# Variants of a minibinder against a YprB protein

The target is YprB ribonuclease H-like domain-containing protein.

Target sequence: MKLENILFLDIETVPQHPSFFELTPEEKQLFADKTTYQRKETTAEEFYERAGIWAEFGQIVCISVGYFVSVKTQPRAFRLTTFVGEEKNLLTEFSALINRHFSKSYHRLCAHNGKEFDFPYIARRMVIHGLELPGPLQVAGKKPWEVSHLDTMELCI

Starting binder: MRRRDEVFVIGNFEDFRARVSRKSTRLALAVIGFGYEDVRNRRARRDTEELRELDRQGIELRREYQERRRRQ

A model of the two together, with the target as the first chain:
């Protein structure tokens, strides 16, 4: 597998609202119910700073990507690109990069814990915004061996 | 909307780790972890010193990642 065919990525997320106080009563109850197991002794209000962990309660504020550039006569170079701004716009630009440059069958996405976090998070936020998923992120219903993504957390355990 | 593009030559693993980790520790973990496997697989022979260095960098990044998760 060639390094130039791998798009490395990471997302940064935050809660959709500045605080738990700004949720409707229904949203408060839904968040409290969803997080009962994780928050143990912490109230839903106190735990809300962690809401960015869930795609339903959080939002992506940054997608950082990196990939190796092939240089025949020199050591490899590495390109870093950051997508920031309004979530729908950053997802659209990220999708455009994938569709133009990383959409072939031999291309791979790679992230640390990405199979559990980054990839499903991005896909869910795109669905929430009504965006078409780029092919690499269309993994719903696929078995693990049908998914072409790489997760370095799996490699490092 | 994209904000920045950077391209830099990979000369030394510690500098590379620092530059990528400045952007994101998790991104650095992905890149360094995969780089370890690439070096190991691409060469027909083992280069044990290079593999040991990549392993050291991976250990340090995992520690940094765990510290960041606790603060978030």
């Amino acid at each position: 597998m060639k390094l130039e065919n791998i798009l490395f990525l990471d997302i940064e997320t935050v809660p959709q609202h500045p605080s738990f106080f700004e949720l409707t009563p229904e949203e408060k109850q839904l968040f409290a119910d969803k997080t009962t197991y994780q928050r143990k002794e912490t109230t839903a209000e106190e735990f809300y700073e962690r809401a960015g962990i869930w795609a339903e309660f959080g939002q992506i504020v940054c997608i950082s990507v990196g990939y190796f550039v092939s240089v025949k006569t020199q050591p490899r170079a590495f390109r870093l690109t950051t997508f920031v701004g309004e979530e729908k716009n950053l997802l659209t630009e990220f999708s455009a990069l994938i569709n133009r440059h990383f959409s072939k069958s031999y291309h791979r996405l790679c992230a640390h814990n990405g199979k559990e976090f980054d990839f499903p998070y991005i896909a869910r936020r795109m669905v929430i915004h009504g965006l078409e998923l780029p092919g690499p992120l269309q993994v719903a219903g696929k078995k693990p061996w049908e998914v072409s993504h790489l997760d370095t957390m799996e490699l490092c355990i | 909307m994209r904000r920045r593009d950077e391209v830099f030559v990979i000369g030394n693993f510690e500098d590379f780790r620092a530059r990528v980790s400045r952007k994101s520790t998790r991104l650095a973990l992905a890149v360094i972890g995969f780089g370890y496997e690439d070096v190991r697989n691409r060469r027909a022979r083992r280069d044990t010193e290079e593999l040991r260095e990549l392993d050291r960098q991976g250990i340090e990044l995992r520690r940094e990642y765990q510290e960041r998760r606790r603060r978030q």

Every structure and effect on binding reported here is computed rather than measured.

Mutant 1. With F16D, the binder's predicted hold on the target loosens relative to the starting design, which stays the baseline. An aromatic ring in helix 1 gives way to a short acid. Neither version has a reliable placement on the target, so contacts cannot explain the loss.

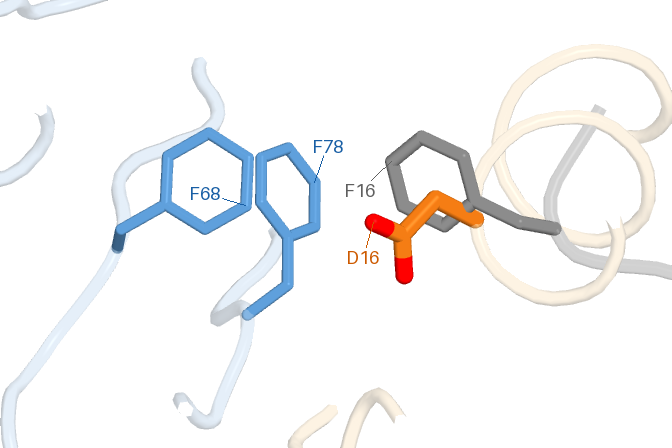
F16D near target Phe68 and Phe78, with the old side chain gray, the new one orange and target residues blue. The close-ups each come from a single predicted structure, whose polar contacts are dashed; the description keeps to bonds found in a majority of the models.

Mutant 2. Compared with the baseline, the binder carrying E37V shows about the same predicted affinity. Replacing a helix 2 acid with a small hydrophobic group leaves the binding mode uncertain, and the change is dropped.

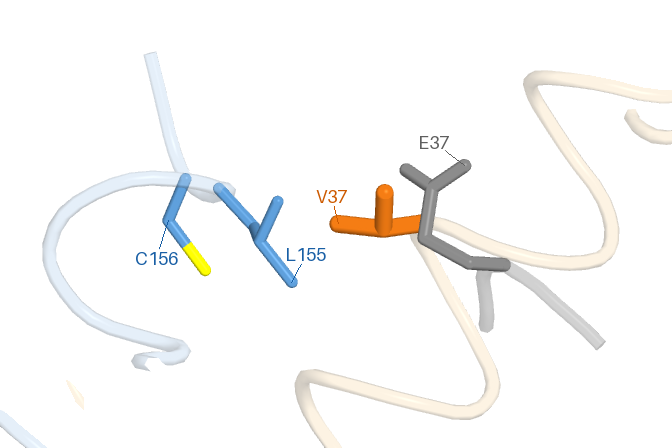
E37V with target Leu155 and Cys156.

Mutant 3. Once L27F is made, the binder is expected to grip about as tightly as the baseline does. This helix 2 side chain grows but stays hydrophobic, and neither model supplies dependable contacts. Leucine is retained.

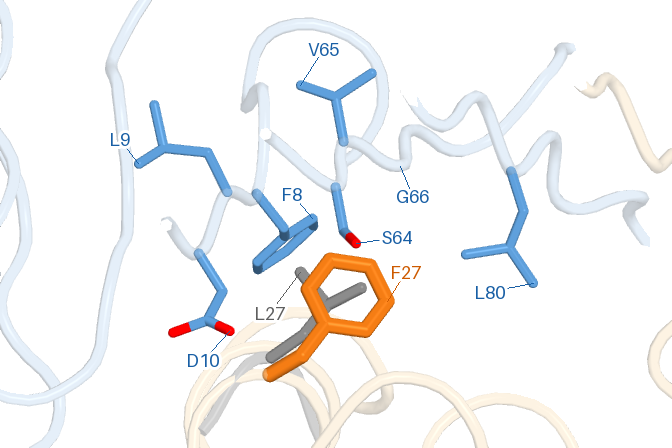
L27F with target Phe8, Leu9, Asp10 and Leu80.

Mutant 4. Bearing R26K, the binder binds with essentially unchanged predicted strength. The swap preserves a positive charge on helix 2, and the docking remains unresolved. The baseline stands.

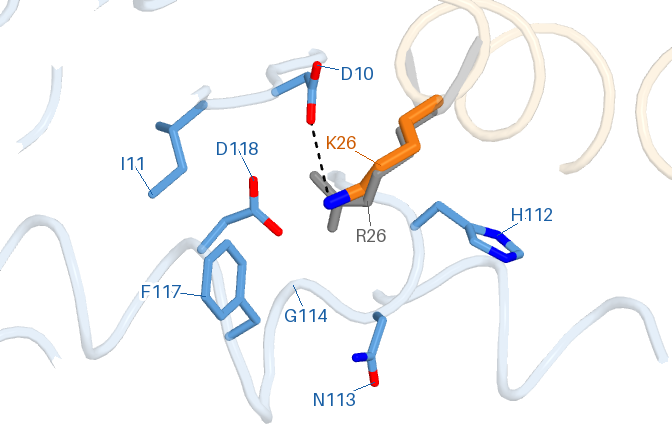
R26K with target Asp10, His112 and Asp118.

Mutant 5. With F34I and Y36I, the predicted hold tightens. Two helix 2 aromatics become isoleucines, and the binder now has a well-defined placement. Its Ile34 nestles against target Met1, Phe8, Cys110, Leu150 and Thr152, while its Ile36 makes no consistent contact. A compact aliphatic group may suit that largely nonpolar patch better than a ring, but neither change is tested alone. Both enter the baseline.

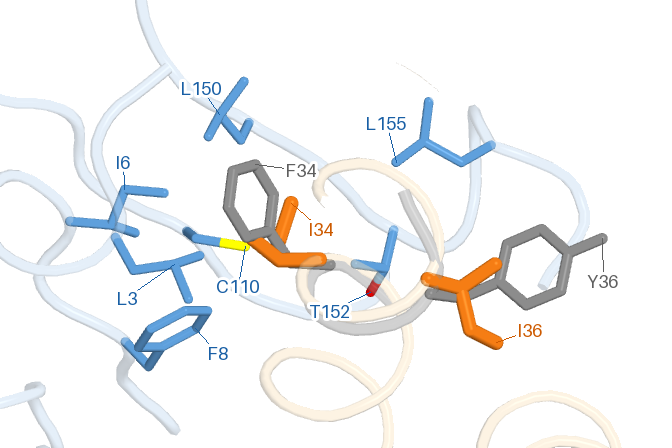
F34I and Y36I with target Phe8, Cys110, Leu150 and Thr152.

Mutant 6. Against the new baseline, the binder carrying V31F shows a large loss of predicted affinity. Val31, on binder helix 2, rests against target Phe8, Phe68 and Phe78, whereas the mutant has no reliable placement. There is probably too little room among those rings for another. Valine stays.

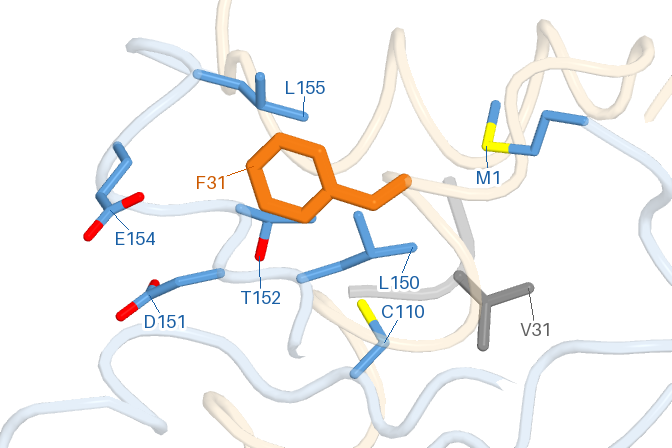
V31F overlaid on the baseline pose, with target Met1, Cys110, Leu150 and Thr152.

Mutant 7. Once E6H and I34E are made, the binder is expected to grip far more loosely. In the baseline, Glu6 of binder strand 1 pairs its backbone with target Leu80, and binder Ile34 occupies the nonpolar patch. The mutant no longer docks convincingly. Burying an acid at position 34 is a plausible cause, though the histidine may contribute. Both are discarded.

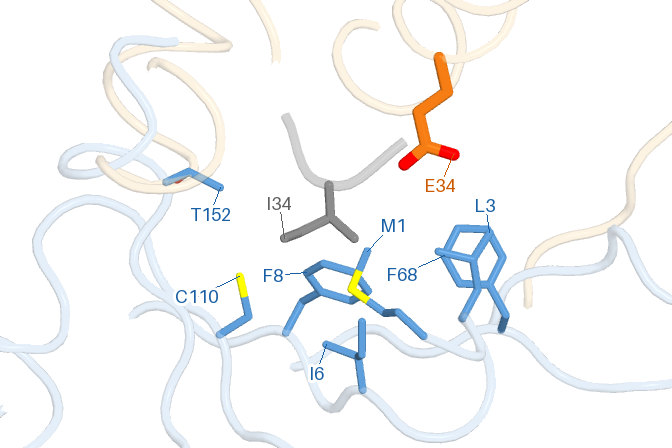
I34E overlaid on the baseline pose, with target Met1, Phe8, Cys110 and Thr152.

Mutant 8. Bearing R3N and S24N, the binder is predicted to bind less strongly. Its strand residue Arg3 originally lies against target Thr81, and its loop residue Ser24 hydrogen-bonds to target Asp10. With two asparagines the placement becomes uncertain, and disturbing either contact could be responsible. Neither change is kept.

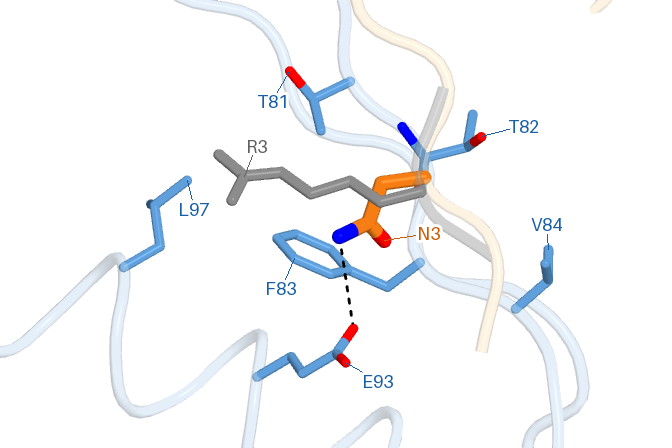
R3N with target Thr81, Thr82, Phe83 and Val84.

Mutant 9. With L27Y, the predicted hold loosens sharply. Binder Leu27 sits against target Phe8 and Leu9, and tyrosine leaves no clear binding mode. Its bulk or its hydroxyl may be hard to bury. The neutral L27F result cannot separate these possibilities, since that binder already lacked a defined placement. Leucine stays.

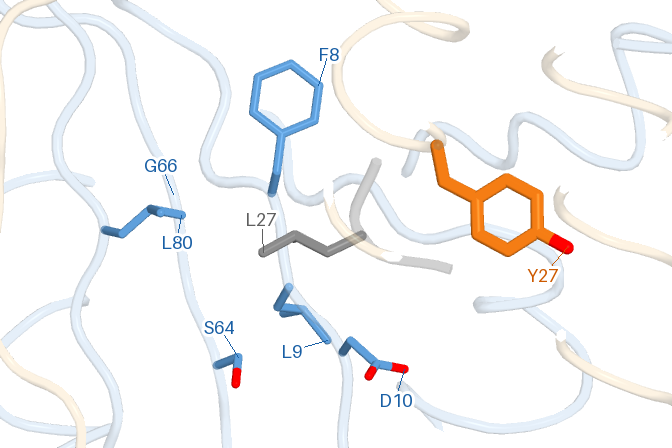
L27Y overlaid on the baseline pose, with target Phe8, Leu9 and Asp10.

Mutant 10. Compared with the baseline, the binder carrying R62V shows little change in predicted affinity. Arg62, on binder helix 3, touches target Ile157 and hydrogen-bonds to its backbone, while valine makes no lasting contact. Binder Arg3 also comes near the like-charged target Arg100. The lost contacts appear dispensable, but the change is not adopted.

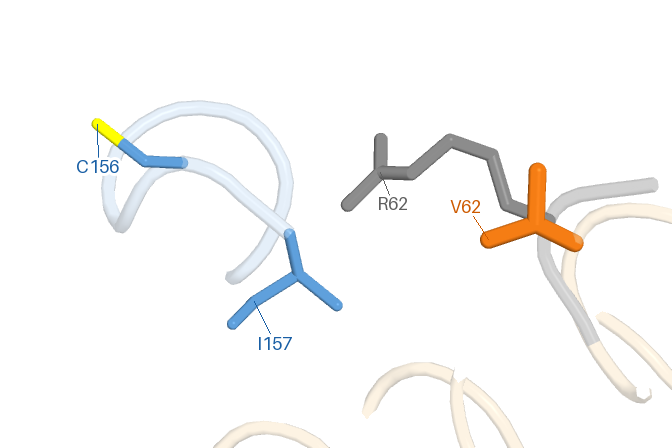
R62V with target Cys156 and Ile157.

Mutant 11. Once I34K is made, the binder is expected to grip far more loosely than the baseline does. The defined placement disappears, and with it the packing around target Phe8, Cys110 and Leu150. Read alongside mutant 7, this suggests that the patch tolerates neither sign of charge. Isoleucine is retained.

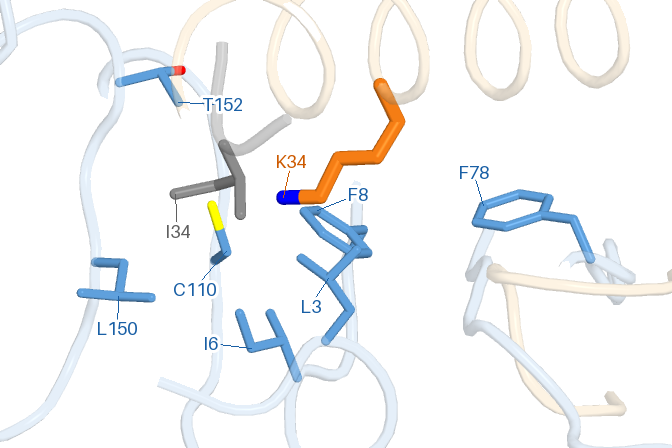
I34K overlaid on the baseline pose, with target Phe8, Cys110, Leu150 and Thr152.

Mutant 12. Bearing F8Y and R26T, the binder is predicted to bind less strongly. In the baseline, binder Phe8 pairs its backbone with target Phe78 and leans on that residue and Leu80. Binder Arg26 forms salt bridges with target Asp10 and Asp118 and a hydrogen bond to the His112 backbone. The mutant's placement is unclear. Threonine cannot supply those salt bridges, but the added tyrosine hydroxyl may also cost something. Both are dropped.

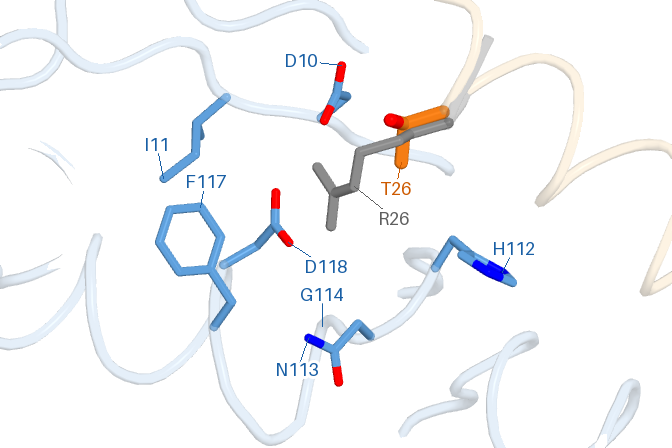
R26T with target Asp10, His112 and Asp118.

Mutant 13. With S24E, the modelled hold loosens greatly. The binder's small serine hydrogen-bonds to target Asp10, whereas the glutamate version has no dependable placement. A longer, negative side chain probably crowds and repels that aspartate. Serine stays.

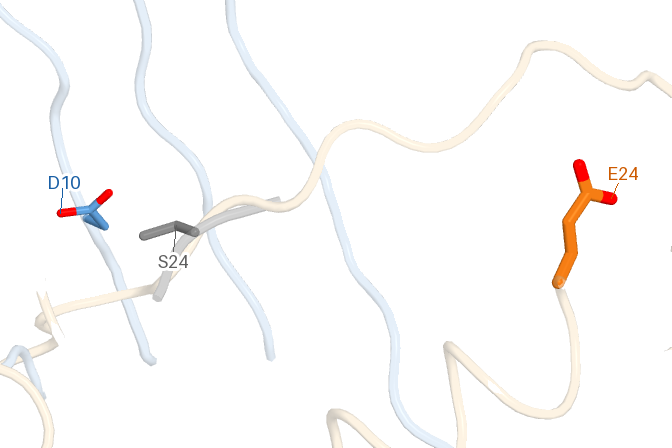
S24E overlaid on the baseline pose, with target Asp10.

Mutant 14. Relative to the baseline, the binder carrying D5N and V9I shows a loss of predicted affinity. On binder strand 1, Asp5 hydrogen-bonds to target Thr81, and Val9 only grazes target Arg76 and Ala77. Removing the charge and enlarging the valine leaves the docking uncertain, and the contacts do not reveal which matters. Neither is kept.

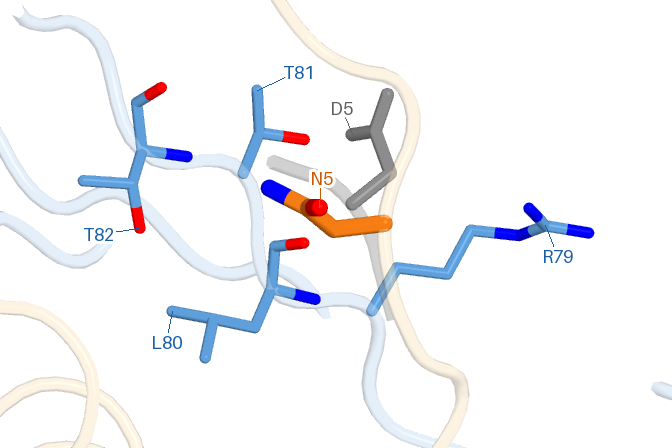
D5N with target Arg79 and Thr81.

Mutant 15. Once K23M is made, the binder is expected to grip far more tightly. Its loop lysine only brushes target Glu12 and Leu80, while methionine settles against target Phe78 and Leu80. A flexible, uncharged chain likely suits these hydrophobic strand residues better. Elsewhere, binder Leu27 gains contact with target Asp10, while binder Glu6 loses its packing with target Leu80, as does binder Ile10 with target Phe68 and Arg76. K23M joins the baseline.

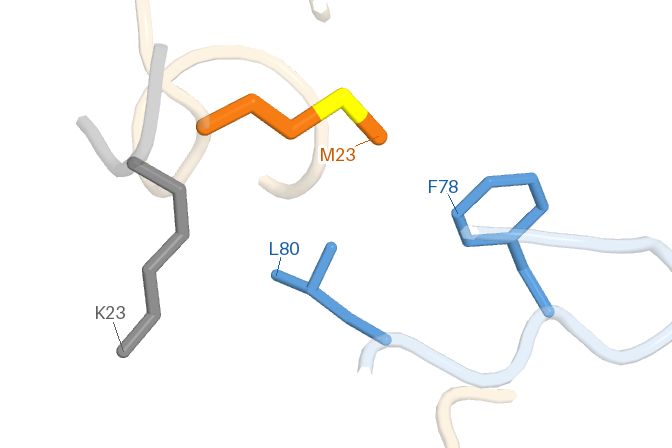
K23M with target Phe78 and Leu80.

Mutant 16. Bearing R62F, the binder is predicted to bind more strongly. In this baseline, binder Arg62 merely skims target Cys156, whereas phenylalanine rests on target Ile157. Binder Ile36 and Ile59 also meet that isoleucine, and binder Arg40 hydrogen-bonds to the target Cys156 backbone, though binder Leu27 loses target Asp10. The ring may complete a hydrophobic cluster that valine, tried on an earlier baseline, is too short to reach. R62F is carried forward.

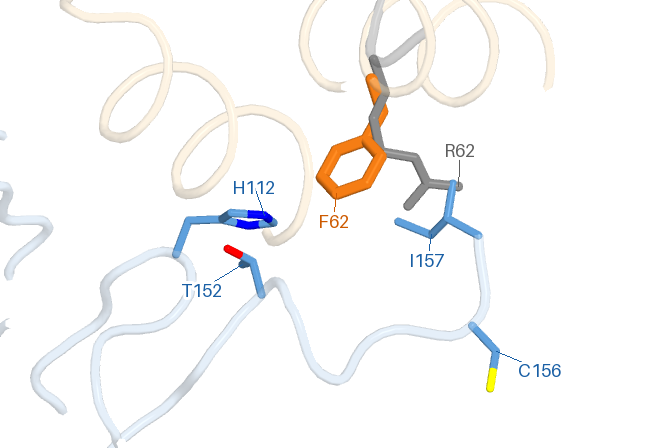
R62F with target Cys156 and Ile157.

Mutant 17. With R19M, the predicted hold tightens. Arg19 on binder helix 1 has no persistent partner, but methionine reaches target Phe78, plausibly extending the nonpolar cover over that ring. Binder Met1 gains contact with target Phe83, and binder Ile10 and Leu27 regain target Phe68 and Asp10, respectively. The change is kept.

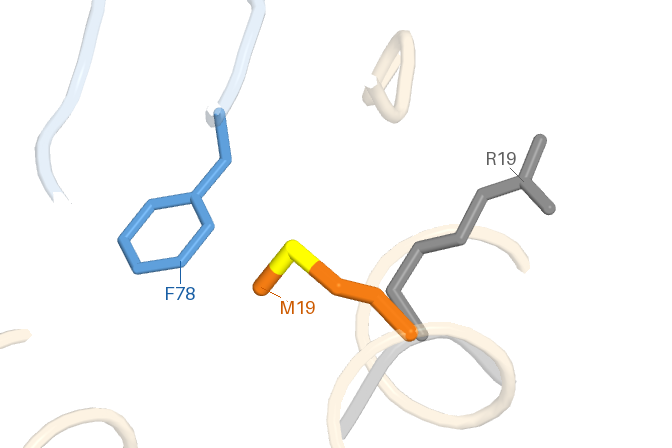
R19M with target Phe78.

Mutant 18. Compared with the baseline, the binder carrying R42Q shows about the same predicted affinity. Arg42 on binder helix 2 lies near target Arg76, and glutamine removes this pairing of like charges without forming a stable contact. The repulsion is presumably minor, and the baseline stands.

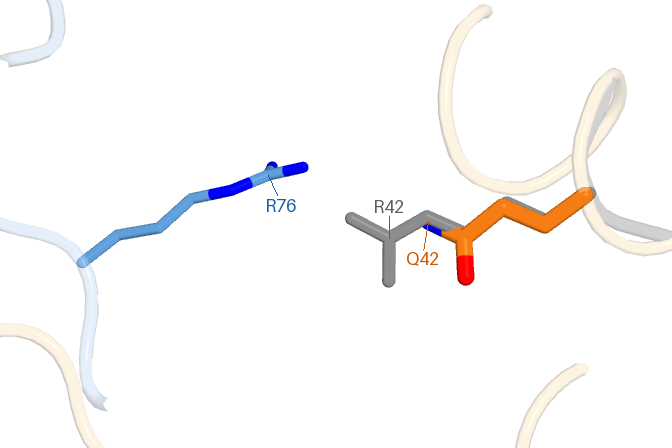
R42Q with target Arg76.

The best design is mutant 17, which carries R19M, K23M, F34I, Y36I and R62F. It has a confidently modelled interface and is predicted to bind far more strongly than the start.

Final sequence: MRRRDEVFVIGNFEDFRAMVSRMSTRLALAVIGIGIEDVRNRRARRDTEELRELDRQGIELFREYQERRRRQ

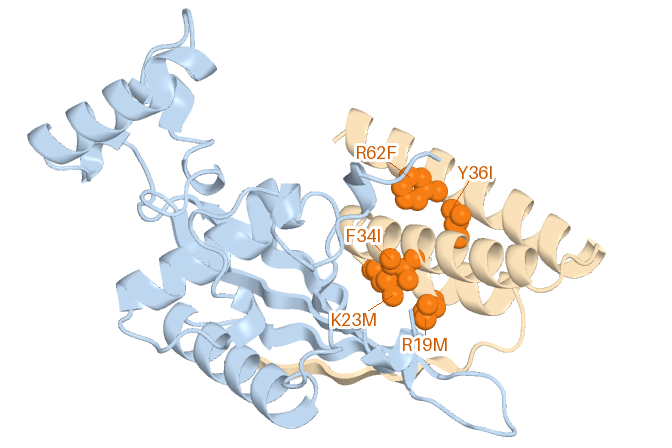
The final complex, with the target pale blue, the binder pale orange and side chains that differ from the start as orange spheres.

For this target, the predictions favor a paired strand backed by closely fitted hydrophobic side chains. Binder residues 2, 4, 6, 8 and 10 form backbone hydrogen bonds with target Val84, Thr82, Leu80, Phe78 and Arg76. Aliphatic binder residues Leu27, Val31 and Ile34 gather around target Phe8, methionines at binder positions 19 and 23 cover target Phe78, and an aromatic at binder position 62 joins Ile36 and Ile59 against target Ile157. The models also favor keeping a small hydrogen-bond donor at binder position 24 beside target Asp10 and, less certainly, a positive charge at position 26 for target Asp10 and Asp118. They argue against charge at binder position 34, an acid at 16 or 24, basic residues at 19 and 23, phenylalanine at 31 and tyrosine at 27.